Shaping a Minibinder Against GrpE

The starting design is a 63-residue minibinder whose two helices lie along a largely helical face of protein GrpE from Planctomycetia. All structures here are predictions, and every verdict on binding comes from scoring their interfaces rather than from measurement.

Target: MTQADPNKNNPEQPAAPSDESVVDAFADALANDTEAPIANDPQQAKIDELQNRIIRMQADAENFRRRIQREQDEARRFESLRLVRDLLPGLDGLNRAISSAEQTGDMQTLLDGIKMVAQQFRDTLKAHAAEPIEALGQPFDPNLHEALTQIPSAEHPPMTVLQVVEMGYRMHDRVVRPARVIVSSAPPEA

Starting design: SDDDERRAHIREIRSVIRILEDELRRLQRLYDKGGDVEIVDAAMALVREMLAFARAALERVES

Predicted structure:
């Protein structure tokens, strides 16, 4: 059981804030100035426990978020590495076809080599769920295309893709890079 | 470490890019020497497509 407390020594509980509250009755009495709850207030202990749980939950959530972000970053890096490595056979084939044409002048052999490499490249893209963004001749779509400039054209409706300057790609149905294009504008008035 | 591995990936992709850029120059020389225009254009289009994709892959690895 608690004693009223002159302050030199010390310590017990609670204190809901209220009406100057109970301190009003006792803090000043019983040896004086019973002091603020020191206190093994069961409600304050429970509050502290819950607060510590919240802090741990927040730390756990942040650790989980960081782990997920690292896993996502690693997945992107691993996927890109596999894609680049799978391009290597095509690069070797391309080098052989070009070297043969440089030495012999045989353009048919170059064409045959290029057809093989083109097929290998398309197969590689498909294996990685990657595909080029269709742009040439299509209506401009700001979700897929980035317009660099406009050129007047009488042959096409305005905002038709006339030229693909840099090809775009999707991967798993996400735009990795938009196609960079030149689009039509209204023809000049004659 | 993850940073070392990332840098190795970047070097590999940049090596691929350099190879493709050199192949474009070699094809341009074949064209300049009177190579078949349609065949050389087709080859250059393929190399440009591969190059664009390699550059997109580099951007993703660097991010």
């Amino acid at each position: 059981m608690t004693q009223a407390d002159p302050n030199k020594n010390n310590p017990e509980q609670p204190a809901a804030p209220s009406d100057e509250s109970v301190v009003d009755a006792f803090a000043d009495a019983l040896a004086n100035d019973t002091e603020a709850p020191i206190a093994n207030d069961p409600q304050q202990a429970k509050i502290d426990e819950l607060q510590n749980r919240i802090i741990r939950m927040q730390a756990d959530a942040e650790n989980f978020r960081r782990r997920i972000q690292r896993e996502q970053d690693e997945a992107r890096r691993f996927e890109s590495l596999r894609l680049v490595r799978d391009l290597l056979p095509g690069l070797d084939g391309l080098n052989r076809a070009i070297s043969s044409a440089e030495q012999t002048g045989d353009m048919q052999t170059l064409l045959d080599g290029i057809k093989m490499v083109a097929q290998q490249f398309r197969d590689t893209l498909k294996a990685h769920a990657a595909e080029p963004i269709e742009a040439l001749g299509q209506p401009f779509d700001p979700n897929l295309h980035e317009a660099l400039t406009q050129i007047p054209s009488a042959e096409h409706p305005p905002m038709t893709v006339l030229q693909v300057v840099e090809m775009g790609y999707r991967m798993h149905d996400r735009v990795v890079r938009p196609a960079r294009v030149i689009v039509s504008s209204a023809p000049p008035e004659a | 470490s993850d940073d070392d591995e990332r840098r190795a990936h970047i070097r590999e992709i940049r090596s691929v890019i350099r190879i493709l850029e050199d192949e474009l120059r070699r094809l341009q020389r074949l064209y300049d020497k009177g190579g078949d225009v349609e065949i050389v254009d087709a080859a250059m289009a393929l190399v440009r497509e591969m190059l664009a994709f390699a550059r997109a892959a580099l951007e993703r690895v660097e991010s």

The binder's first helix runs along the target from L81 to E102. After a loop, the second returns past the target's M107, I114 and F121 toward Y169 and R177. Each round alters the reference, the best design so far, and is compared with it.

Q: The binder's A43, in the second helix, rests against the target's I114. What does A43Y do?

A: It scores far below the reference, and no reliable binding pose is predicted. A tyrosine ring is probably too large for the space alanine occupies.

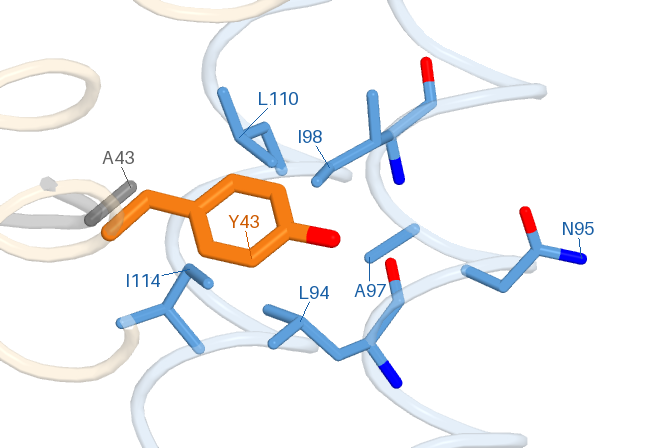
A43Y laid onto the earlier pose near the target's L94, I98, L110 and I114, with the old side chain gray, the new one orange and target residues blue. These views use one predicted model apiece and draw its polar contacts as dashes; some don't hold up in repeat predictions, and the text doesn't count them.

Q: V40, early in the second helix, only grazes the target's M107. How does V40P fare?

A: The variant falls far below the reference, with no dependable pose. Proline lacks a backbone amide hydrogen and may distort the helix beside the binder's I39.

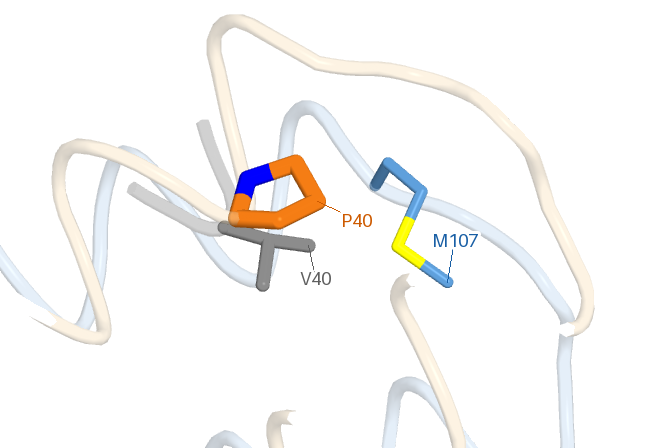
V40P beside the target's M107.

Q: I39 sits against the target's M107, L110 and L111. What follows from I39M?

A: This scores far below the reference, and its placement on the target is uncertain. Methionine is also hydrophobic, so the patch may need isoleucine's compact, branched shape.

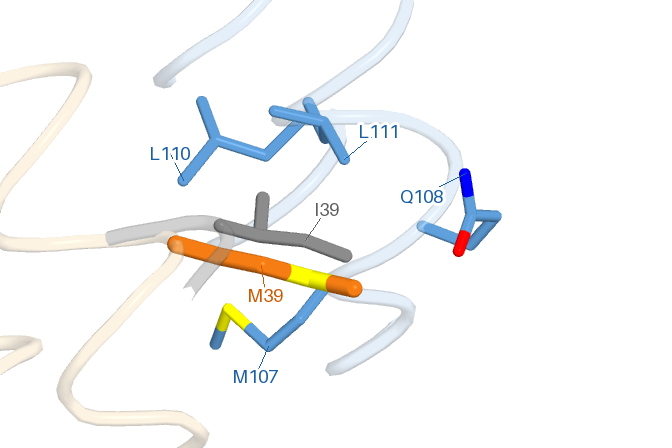
I39M with the target's M107, Q108, L110 and L111.

Q: R26, in the first helix, hydrogen-bonds to the target's N95 and S99, lies against I98 and forms a salt bridge with E102. What about R26H?

A: The score drops far below the reference, and no trustworthy pose emerges. Histidine is shorter and mostly uncharged, so it probably cannot span this polar network.

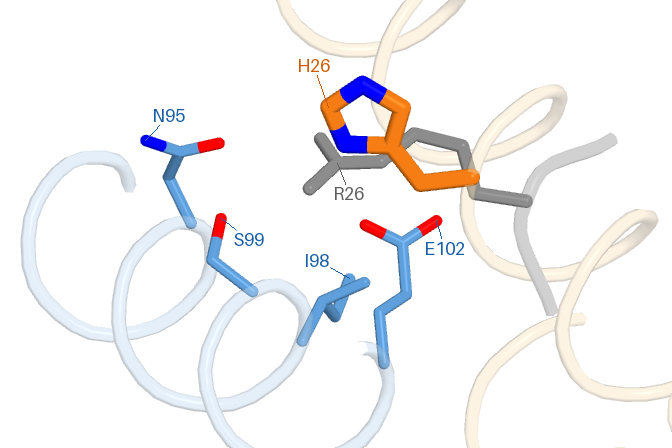
R26H with the target's N95, I98, S99 and E102.

Q: L20, midway along the first helix, contacts the target's L91. How does L20V compare?

A: It scores about level with the reference and is not kept. Valine still reaches L91, which loses the binder's V16 but gains its M50. A smaller hydrophobic residue appears adequate here.

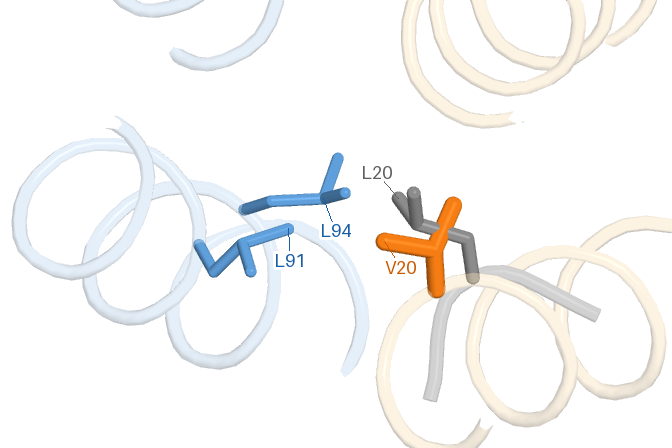
L20V near the target's L91 and L94.

Q: R26Y/V61I changes that same arginine and a valine near the binder's end that brushes the target's R77. What happens?

A: The pair lands far below the reference, without a credible pose. Tyrosine, like histidine, cannot supply arginine's charge, which may be explanation enough. The effect of V61I cannot be separated.

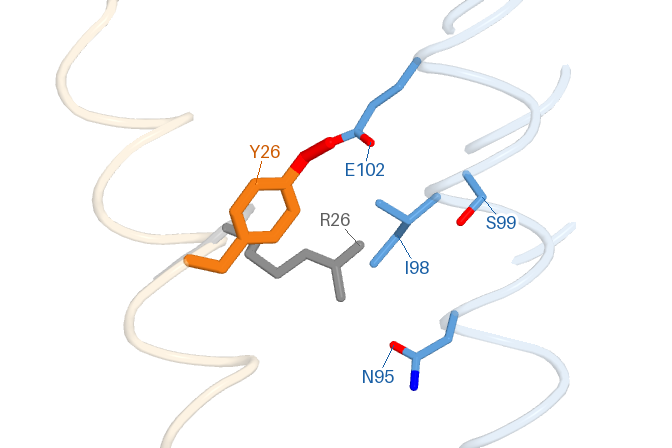
R26Y with the target's N95, I98, S99 and E102.

Q: E59, late in the second helix, has only a marginal contact with the target's R177. What does E59Y bring?

A: The score is essentially unchanged, so the reference stays. The tyrosine finds no lasting partner, suggesting that this position lies outside the working interface.

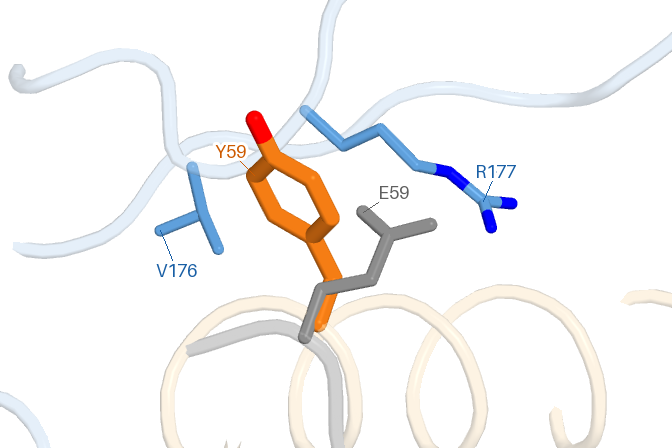
E59Y near the target's V176 and R177.

Q: L27A/I39M shortens a first-helix leucine touching the target's I98 and replaces the isoleucine against its M107, L110 and L111. Where does this land?

A: Far below the reference, with no convincing pose. I39M did the same alone, so this round says little about L27A.

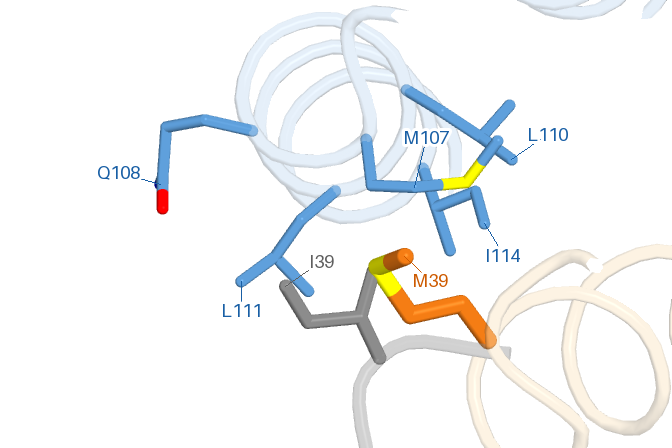
I39M with the target's M107, Q108, L110, L111 and I114.

Q: R6, early in the first helix, has no stable target contact, and V40 skims the target's M107. What comes of R6Q/V40L?

A: It scores on a par with the reference and is set aside. Glutamine now meets the target's F78 and leucine settles on M107, without evident benefit. Tolerance of leucine suggests that the earlier trouble at position 40 was particular to proline.

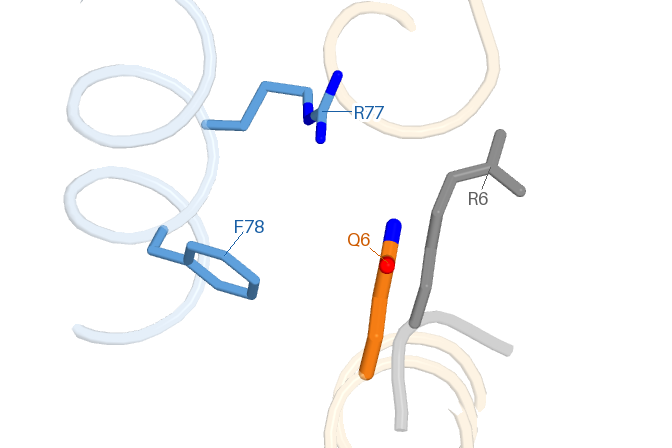
R6Q near the target's R77 and F78.

Q: A52, in the second helix, lightly touches the target's M167, Y169 and R177. How does A52F do?

A: It scores above the reference and replaces it. The ring lies against the target's V176 and R177, probably covering surface that alanine could hardly reach. The binder's E49 also gains a hydrogen bond to Y169, while its A56 loses contact with R177.

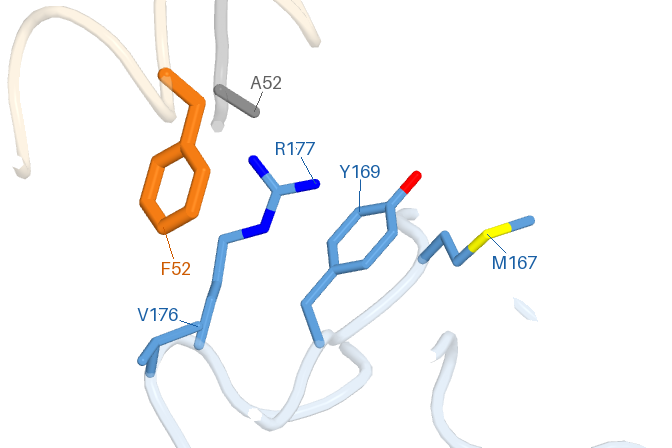
A52F with the target's M167, Y169, V176 and R177.

Q: H9, in the first helix, touches the target's L81, while A56, in the second, now has no steady partner. What does H9M/A56L do?

A: Together they score above the reference, and both join A52F in the new one. Methionine spreads across the target's R77, F78 and L81, and leucine reaches V176. Broader nonpolar contact is the likely reason, though neither swap can be credited alone.

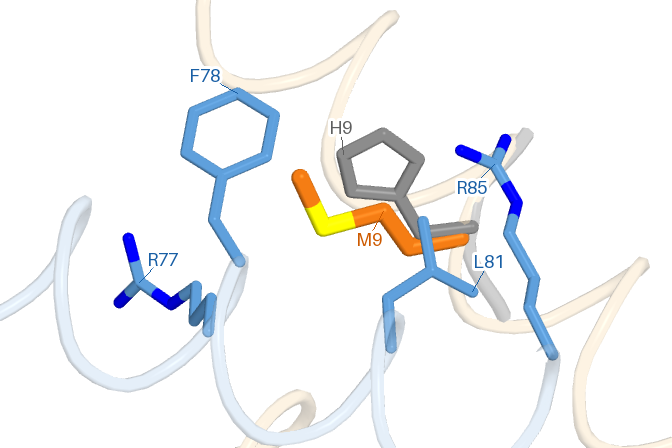
H9M with the target's R77, F78, L81 and R85.

Q: E49, in the second helix, touches the target's F121, hydrogen-bonds to Y169 and forms a salt bridge with R177. What about E49W?

A: This one scores below the reference. Tryptophan keeps a hydrogen bond to Y169 and covers F121, R122, L125 and Y169, but the salt bridge goes, as does the contact between the binder's L46 and F121. The extra bulk apparently cannot repay those losses.

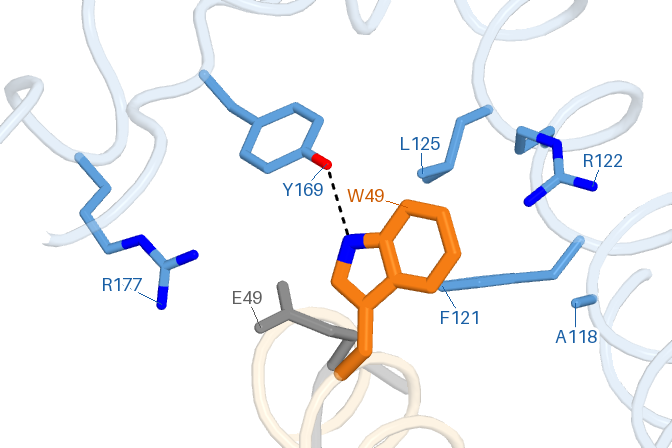
E49W with the target's A118, F121, R122, L125, Y169 and R177.

Q: L30, late in the first helix, lies on the target's A101 and E102, and A57, in the second, touches S80. How does L30Q/A57V fare?

A: The result is far below the reference. Glutamine trades leucine's packing for a hydrogen bond to E102, while valine touches both S80 and V84. Lost nonpolar cover or crowding by valine could be responsible, and the round cannot distinguish them.

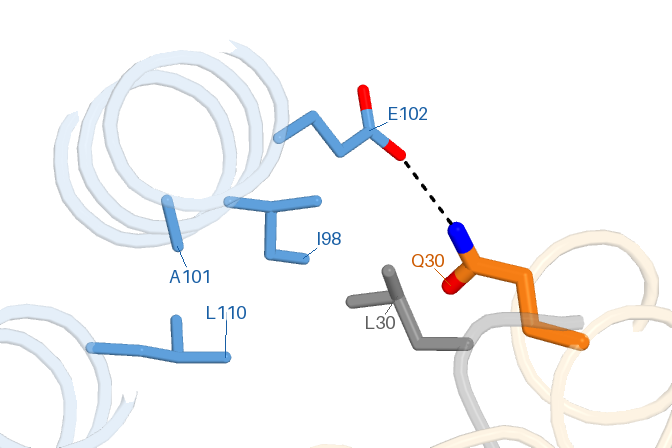
L30Q with the target's I98, A101, E102 and L110.

Q: I19, in the first helix, contacts the target's L91, and D36, in the loop, contacts M107. What follows from I19T/D36F?

A: The pair roughly ties with the reference and is not carried forward. Both new residues keep the old partners, so these positions seem permissive, unless opposing effects cancel.

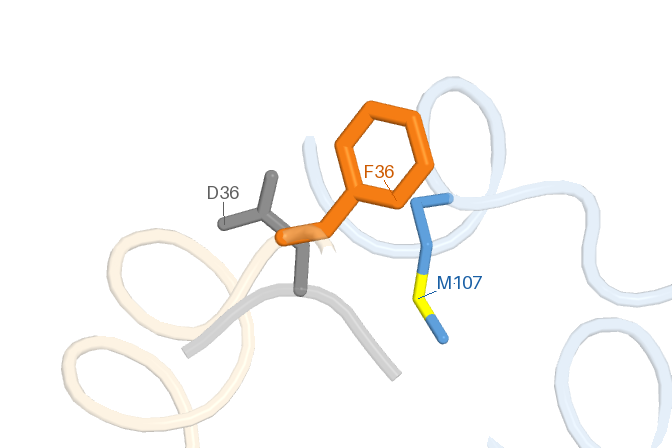
D36F beside the target's M107.

Q: D36I/F53V alters the same loop residue and a second-helix ring nestled among the target's L83, F121, L125, A130, Y169 and M171. What happens?

A: It scores below the reference. Isoleucine keeps the M107 contact, but valine no longer reaches A130 or M171, and the binder's E49 loses its salt bridge. Since position 36 accepted phenylalanine in the previous pair, an underfilled pocket at 53 is the likelier cause, though unproven.

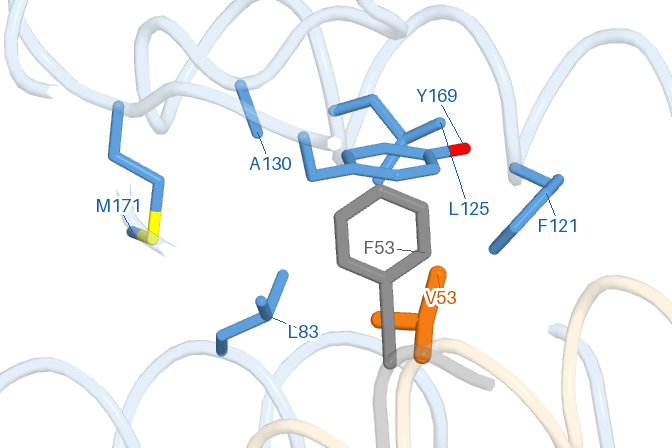
F53V with the target's L83, F121, L125, A130, Y169 and M171.

The best design overall carries H9M/A52F/A56L. It scores far above the starting design, and its interface is predicted with confidence.

Final design: SDDDERRAMIREIRSVIRILEDELRRLQRLYDKGGDVEIVDAAMALVREMLFFARLALERVES

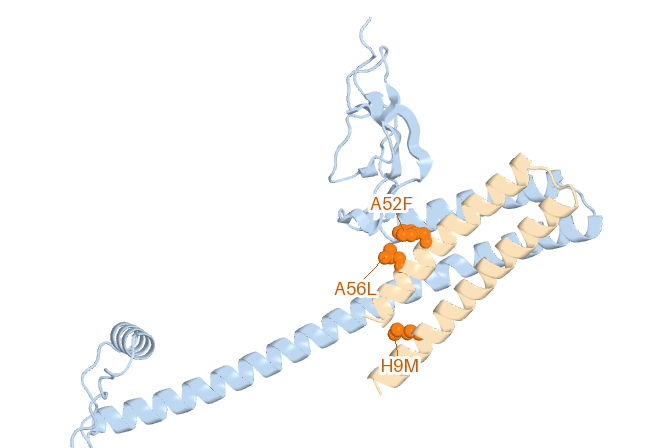
The final complex, with the target pale blue, the binder pale orange and side chains that differ from the start as orange spheres.

For this target, the predictions favor a hydrophobic seam fitted closely by shape: binder isoleucine at 39 against the target's M107, L110 and L111, a small residue at 43 against I114, and probably phenylalanine at 53 in the pocket around F121. They also favor two charged anchors, binder R26 facing the target's N95, S99 and E102, and binder E49 facing Y169 and R177.

The predicted gains come from extending nonpolar contact, with phenylalanine at 52 over the target's V176 and R177 and, as a pair, methionine at 9 by F78 and L81 and leucine at 56 by V176. Binder positions 6, 19, 20, 36 and 59 appear more forgiving. The predictions argue against bulk at 43, proline at 40, methionine at 39, rings in place of either charged anchor, and glutamine at 30 combined with valine at 57.